Substitutions in a nanobody designed against a PemK/MazF toxin

The target is a PemK/MazF family toxin from a type II toxin-antitoxin system of Negativicoccus succinicivorans. The site spans its C-terminal helix and a nearby loop.

Target sequence: MEIGEWEVWWAFVKFEDSSQIKRRPVLILGTGEIAIIAPLTSHEPRKGYVGEYELRSWQKVGLSKPSVIRLSKKGKINSKYLDCKIGVLPGGDIERIKIVMEFHQL

Starting nanobody (VHH) sequence: QVQLVETGGGLVQPGGSLKLSCAASGSTSGITDVGWYRQAPGKQRELVATMEGDVPTISEDSVKGRFTISRDNAKNTVYLQMNSLKPEDTAVYYCNALADFGTLLRYWGQGTQVTVSS

Folding the sequences together gives this model.
Amino acid sequence: MEIGEWEVWWAFVKFEDSSQIKRRPVLILGTGEIAIIAPLTSHEPRKGYVGEYELRSWQKVGLSKPSVIRLSKKGKINSKYLDCKIGVLPGGDIERIKIVMEFHQL
Amino acid sequence: QVQLVETGGGLVQPGGSLKLSCAASGSTSGITDVGWYRQAPGKQRELVATMEGDVPTISEDSVKGRFTISRDNAKNTVYLQMNSLKPEDTAVYYCNALADFGTLLRYWGQGTQVTVSS
């Protein structure tokens, strides 16, 4: 399975405080057998957290709703839990995310 | 486009307090994120605290509970309240900002010296 940095994928992710695995969009930040990912949500940015990146081009990526990437919640998953590709971030969003992550040391 | 000027540094005894200010001027409506870094002699520059909009975060564990970041948008000013100061807090403190002018740009102030010594 070929996974690229800055791609958005459906993934099976275990919800915090729950034994249930949920299917949710994730951003690929690192590739390999163990991928580094950040979750996406259609909910409002969380108060009290930095790195709640409002994705400017969610439609071009292939998402159905305005979406927030939760950069402070990046983590590792086994890449076998990646289901299917949604799309690829445009270069403008990639550049902005890199700057935000560096600024806050995420 | 954006200029940042830090004030409020100085010499203070252990246990004392200082409040640093960072005044922003120029195209300040574009500022989205602000923060404070510090650099002690012989050490790497380290992130102390940031704000995304009005959301504060203290990034350095050794200052949690002692330092507070805040901003006054009417004055285009960011503050770092430093309480219970220790000699290890001695450093040059730098104000930092991100501003969105179609391209997201990063700005630094000149720094202000904080010295904690008896």
């Amino acid at each position: 399975m070929e996974i690229g940095e800055w791609e958005v994928w459906w993934a099976f992710v275990k919800f915090e405080d729950s034994s249930q695995i949920k299917r949710r969009p994730v951003l690929i930040l690192g590739t390999g057998e163990i991928a580094i990912i950040a979750p996406l949500t259609s909910h409002e940015p969380r108060k009290g957290y930095v790195g709640e990146y409002e994705l400017r081009s969610w439609q071009k990526v292939g998402l159905s709703k305005p979406s927030v990437i939760r950069l402070s919640k990046k983590g590792k998953i086994n890449s076998k839990y990646l289901d299917c590709k949604i799309g690829v971030l445009p270069g403008g969003d990639i550049e902005r995310i890199k700057i935000v992550m560096e600024f806050h040391q995420l | 486009q954006v200029q940042l000027v830090e004030t409020g540094g100085g010499l203070v005894q252990p246990g004392g307090s200082l409040k640093l200010s960072c005044a922003a001027s120029g195209s300040t409506s574009g500022i989205t994120d602000v923060g404070w870094y510090r650099q002690a002699p012989g050490k790497q520059r380290e992130l102390v605290a940031t704000m995304e909009g009005d959301v504060p975060t203290i990034s350095e564990d050794s200052v949690k509970g002692r330092f507070t970041i805040s901003r006054d948008n009417a004055k285009n000013t960011v503050y770092l309240q430093m309480n219970s100061l220790k000699p290890e807090d001695t450093a040059v403190y730098y104000c930092n900002a991100l501003a969105d002018f179609g391209t997201l740009l990063r700005y630094w102030g000149q720094g202000t010296q904080v010295t904690v010594s008896s």

Numbering runs sequentially along each chain, without an antibody numbering scheme. All structures and binding changes here are computed predictions, not experimental observations.

1. What does A97→G do in the binder's CDR3? Result: Predicted binding is greatly reduced, and the starting sequence remains the working design. Alanine only grazes target F103, yet the glycine variant cannot be placed reliably. Added flexibility may unsettle the base of the loop.

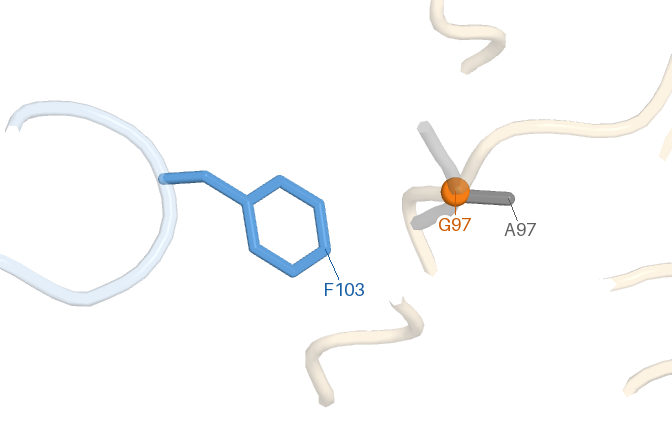
Binder A97→G near target F103, overlaid on the earlier pose, with the old side chain gray, the new residue orange and the target blue. Here and below, any dashes link polar atoms that lie close in one sampled model; the text goes by what most predictions agree on, which may be fewer bonds.

2. How does T50→A + T57→L + L98→D fare? Result: It underperforms badly in silico and is dropped. Binder T50 lies against target F103 and H104, hydrogen-bonding to the latter, binder T57 brushes target V50, and binder L98 covers target I99 and F103. No dependable complex emerges afterward. Losing a hydroxyl and putting charge on a hydrophobic patch could both hurt, but their effects are not separated.

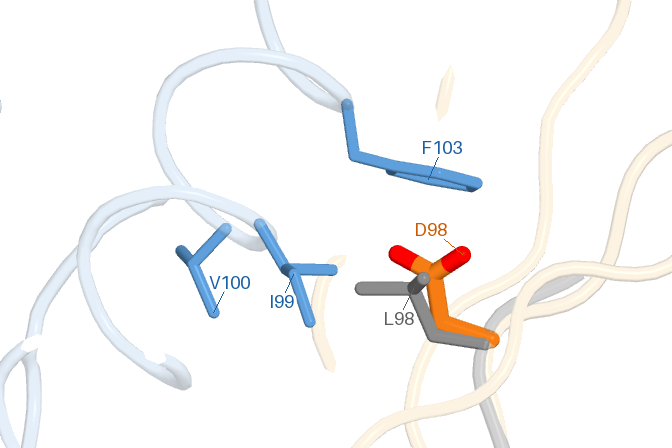
Binder L98→D on the earlier pose, with target I99, V100 and F103.

3. What follows from V55→T in CDR2? Result: The variant is predicted to bind more tightly and becomes the working design. Valine contacts target G48 and Y49; threonine keeps only G48, while binder framework residue Y37 gains a hydrogen bond to the backbone of target E102. A similarly sized but more polar side chain may suit this target loop better.

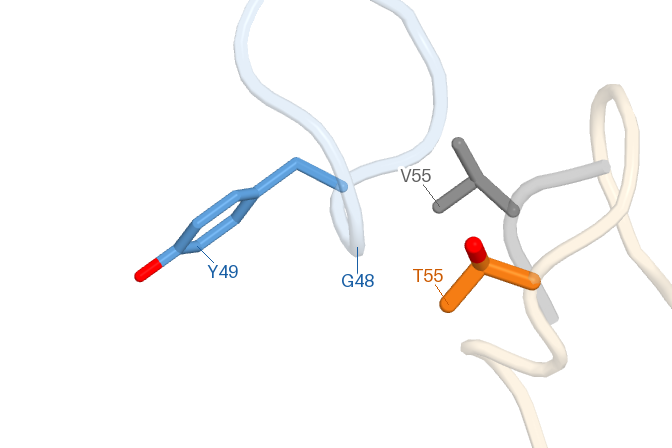
Binder V55→T beside target G48 and Y49.

4. What about N96→D + T103→S + L104→F in CDR3? Result: Predicted binding falls sharply, so none is kept. Beforehand, binder N96 meets target F103, binder T103 skims target R96, and binder L104 rests on target R96 and I99. The variant's placement is uncertain. Charge beside the aromatic ring or extra bulk against the helix might be responsible.

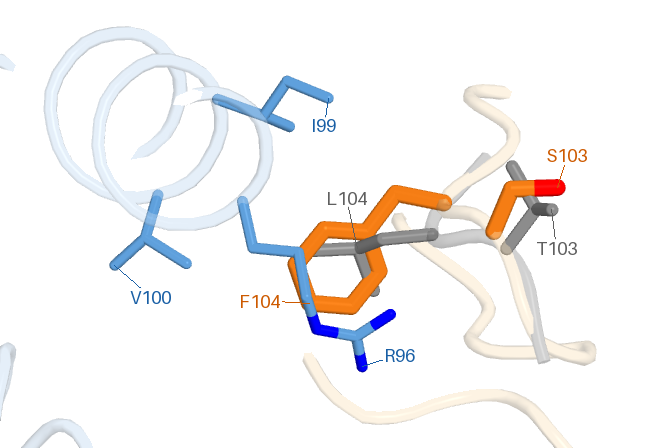
Binder L104→F + T103→S with target R96, I99 and V100.

5. How does G35→I + N96→R + G102→K compare? Result: It is predicted to bind far more weakly and is discarded. Binder G35 in CDR1 and N96 in CDR3 both border target F103, and the backbone of binder G102 hydrogen-bonds to target R96. The new contacts cannot be established, but crowding around the ring and repulsion between lysine and target R96 are plausible.

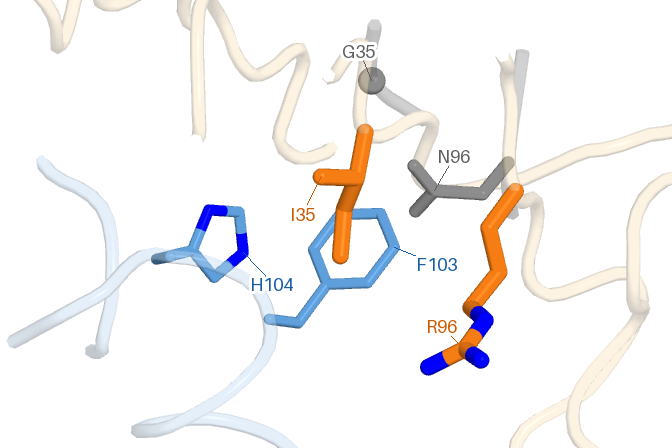
Binder N96→R + G35→I on the earlier pose, with target F103 and H104.

6. What is the effect of L105→S in CDR3? Result: Predicted binding is essentially unchanged, and the working design keeps leucine. Neither side chain touches the target consistently, which probably explains the tolerance.

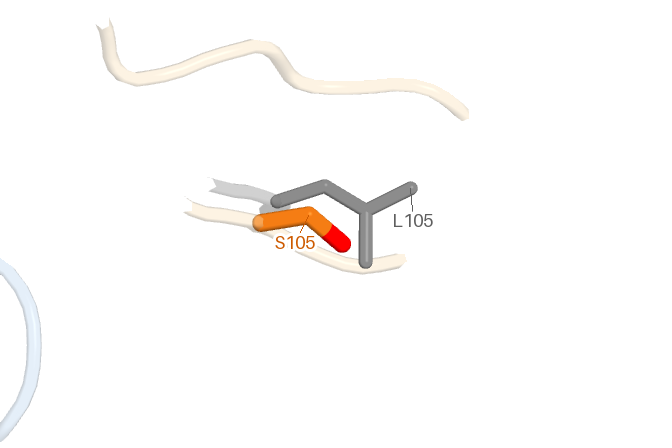
Binder L105→S, with no target residue near enough to draw.

7. What happens with M51→Y in CDR2? Result: It underperforms in silico, so methionine stays. Either residue makes only glancing contact with target H104. Binder E52 gains contact with target H104, and binder T55 with target Y49, so the contacts do not explain the decline.

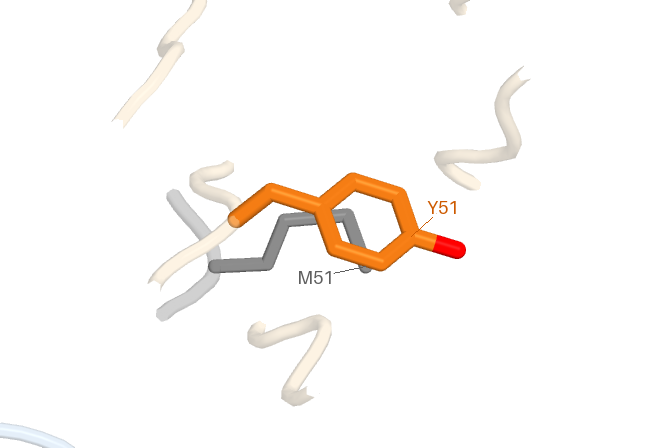
Binder M51→Y, with no target residue in drawing range.

8. How does T50→D in CDR2 fare? Result: Predicted binding is greatly reduced, and threonine is retained. It fits against target F103 and H104 and hydrogen-bonds to the histidine, whereas the aspartate variant finds no convincing arrangement. A carboxylate is probably costly to shield from water beside these rings, and it lacks threonine's methyl and hydroxyl groups.

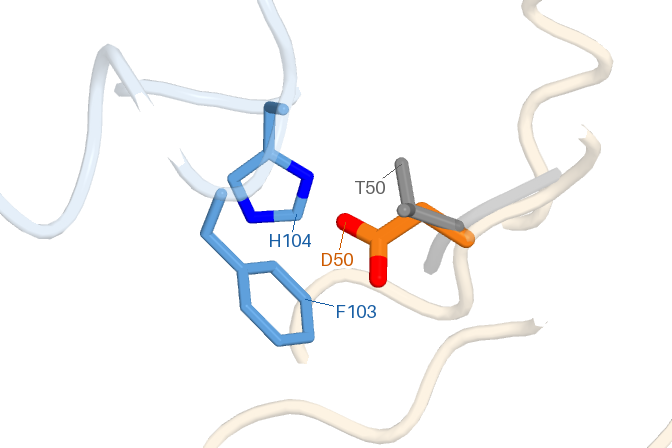
Binder T50→D on the earlier pose, with target F103 and H104.

9. What does L98→Y do in CDR3? Result: The variant is predicted to bind much more weakly and is set aside. Leucine nestles among target I99, V100 and F103; with tyrosine, no reliable complex is modelled. The longer, rigid ring with its polar tip may not fit this hydrophobic face of the helix.

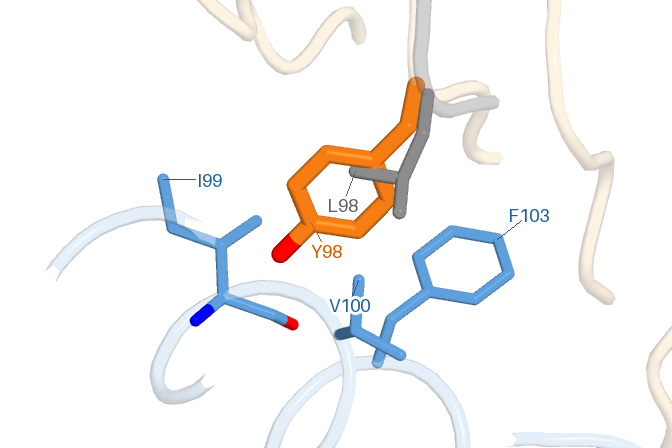
Binder L98→Y on the earlier pose, with target I99, V100 and F103.

10. What comes of D100→G + G102→D + R106→L in CDR3? Result: Predicted binding is reduced, and the working design stands. Binder position 100 loses its salt bridge to target R96. Binder D102 keeps the backbone hydrogen bond to that arginine and adds a salt bridge to target R56. Binder L106 touches target E102 and F103 but cannot pair with the glutamate's charge as arginine does. Elsewhere, binder Y37, R45 and L47 gain hydrogen bonds to target Q105, while binder D33 and T50 lose theirs to target H104. The gains apparently fail to offset the losses.

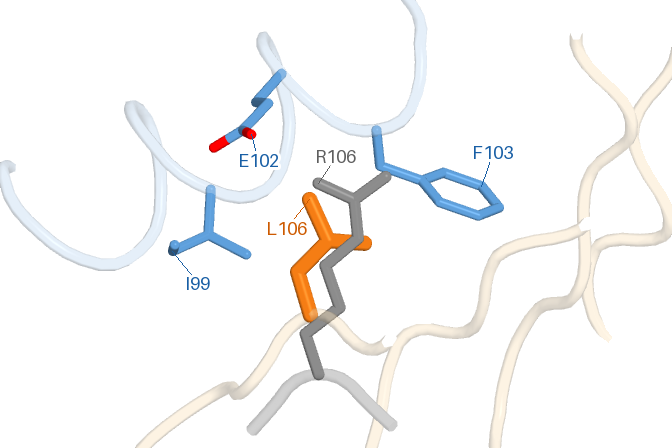
Binder R106→L beside target I99, E102 and F103.

11. What about T50→P + D100→R + T103→I? Result: The combination underperforms severely in silico and is dropped, with no trustworthy model of its contacts. Proline lacks the hydroxyl that binder T50 offers target H104. Arginine at binder position 100 would turn a salt bridge with target R96 into a meeting of like charges, while binder T103 only grazes that residue. No single cause is isolated.

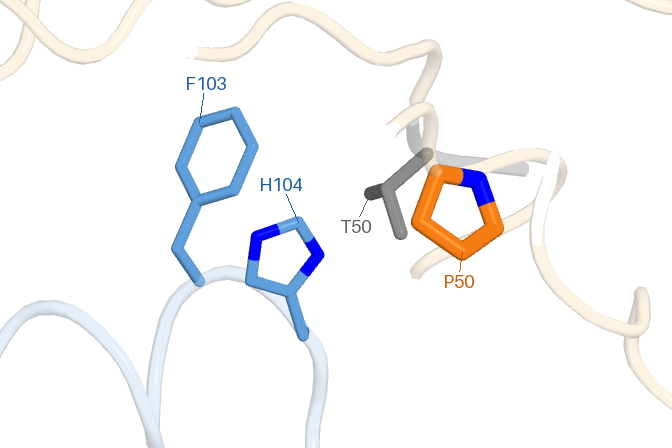
Binder T50→P on the earlier pose, with target F103 and H104.

12. How does D33→Y + I58→V + G102→P compare? Result: Predicted binding is far weaker, and none is carried forward. Binder D33 in CDR1 contacts target F103 and hydrogen-bonds to target H104, binder I58 leans on target V50, and the backbone of binder G102 bonds to target R96. The variant's position is unresolved. Tyrosine could crowd the rings, or proline could distort CDR3.

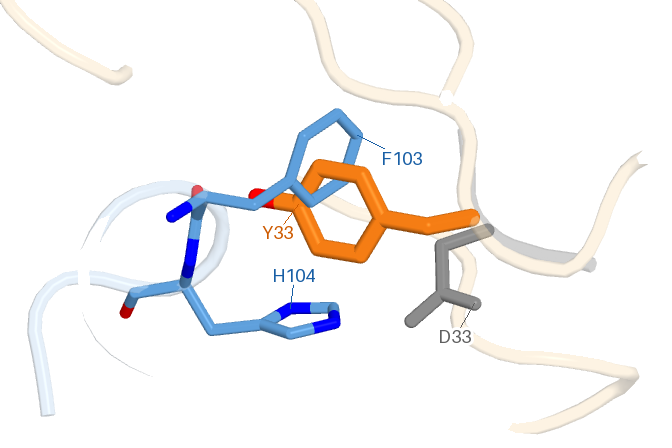
Binder D33→Y on the earlier pose, with target F103 and H104.

13. What is the effect of F101→N in CDR3? Result: It performs about equally in silico, so phenylalanine stays. Neither residue has lasting contact with the target, suggesting that this ring adds little to the interface.

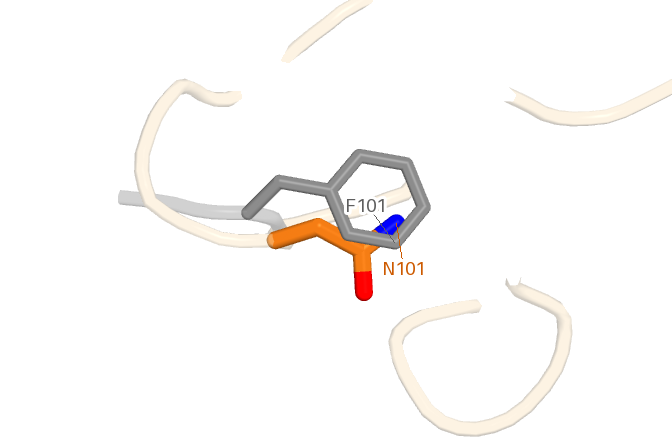
Binder F101→N, with no target residue close enough to show.

14. What happens with N96→M in CDR3? Result: Predicted binding is about the same, and the substitution is not adopted. Methionine meets target F103 as asparagine does. Binder T55 picks up target Y49, and binder R106 trades contact with target F103 for I99. A flexible, uncharged side chain seems acceptable here.

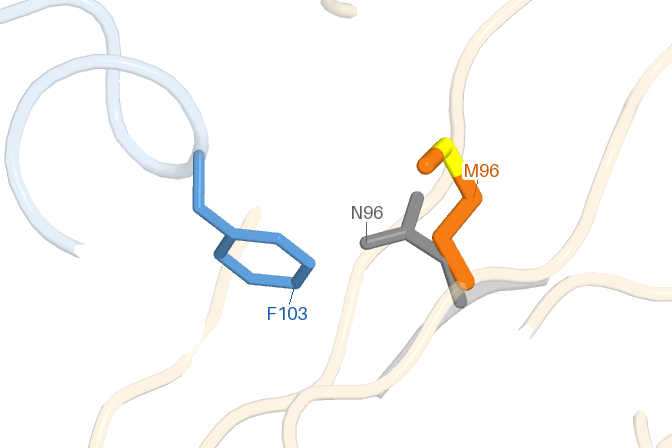
Binder N96→M beside target F103.

15. What happens with N96→T? Result: It outperforms the working design by a wide margin in silico and is kept alongside V55→T. Threonine also lies against target F103, and binder R106 loses its salt bridge to target E102, so the contacts alone do not explain the gain. A compact, branched side chain may fit beside the ring better than asparagine or methionine.

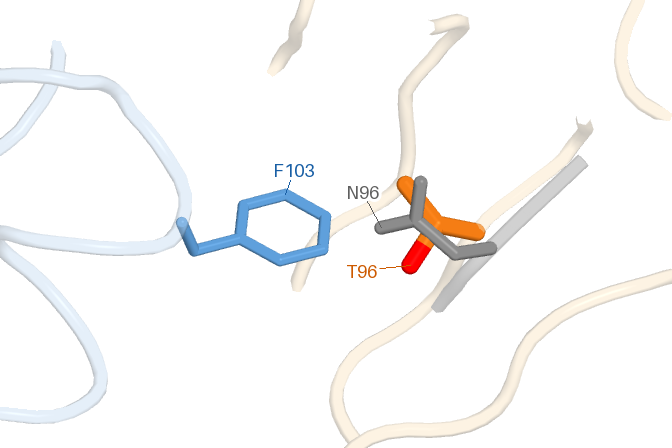
Binder N96→T beside target F103.

16. How does I58→V + A97→L + L105→S fare? Result: Predicted binding is improved, and all three join the working design. Binder I58 has no persistent target contact at this stage, whereas V58 forms a main-chain hydrogen bond with the backbone of target G48. Binder L97, like alanine, just brushes target F103, and binder position 105 still makes no regular contact. The backbone of binder G102 regains its bond to target R96. Subtle loop repositioning may help, but no one substitution can be credited; L105→S alone is neutral in trial 6.

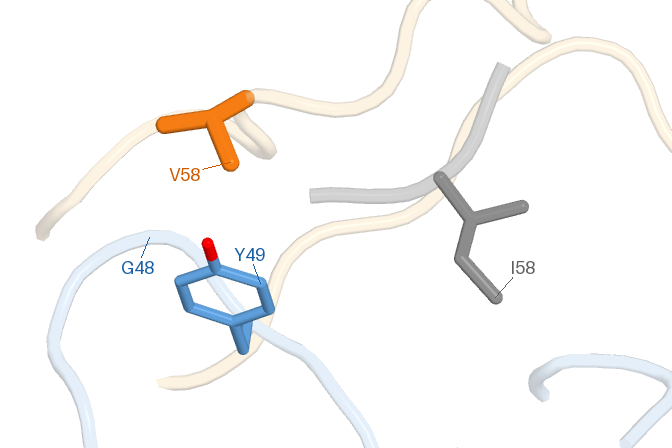
Binder I58→V with target G48 and Y49, the earlier binder overlaid on the new pose.

The best design overall carries V55→T + I58→V + N96→T + A97→L + L105→S. It is predicted to bind far more tightly than the starting nanobody, and its interface is modelled with confidence.

Final sequence: QVQLVETGGGLVQPGGSLKLSCAASGSTSGITDVGWYRQAPGKQRELVATMEGDTPTVSEDSVKGRFTISRDNAKNTVYLQMNSLKPEDTAVYYCTLLADFGTLSRYWGQGTQVTVSS

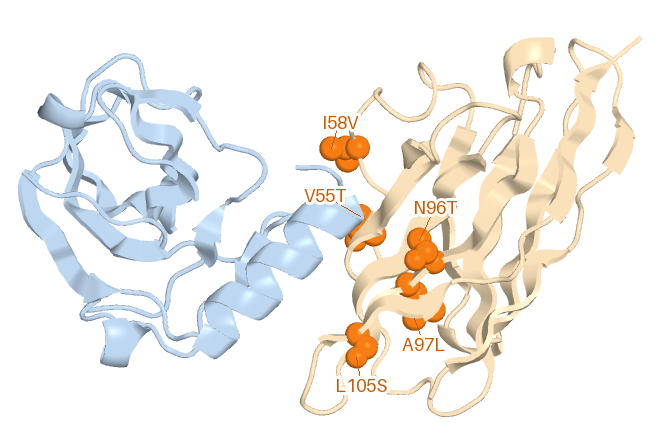
The final complex, with the target pale blue, the binder pale orange and side chains that differ from the start as orange spheres.

What does this target want from a binder? The predictions favor a close fit around target F103 and H104. Binder D33 and T50 supply short polar side chains that touch both rings and hydrogen-bond to the histidine, while compact, uncharged threonine is the best residue tried at binder position 96. Binder L98 and L104 provide aliphatic cover around target I99, and binder D100 and the backbone of G102 engage target R96. Binder Y37 adds hydrogen bonds to the helix backbone.

Along the target's K47 to E52 stretch, the predictions favor threonine at binder position 55, with binder E52 and V58 hydrogen-bonding to the target backbone. Binder positions 101 and 105 tolerate polar replacements, and the salt bridge from binder R106 appears dispensable.

In the binder, the predictions argue against aspartate at 50, tyrosine at 51 or 98, and glycine at 97. Less certainly, because they appear only in combinations, they also disfavor charge at 96 or 98, bulk at 33 or 35, proline at 50 or 102, and loss of the acid at 100.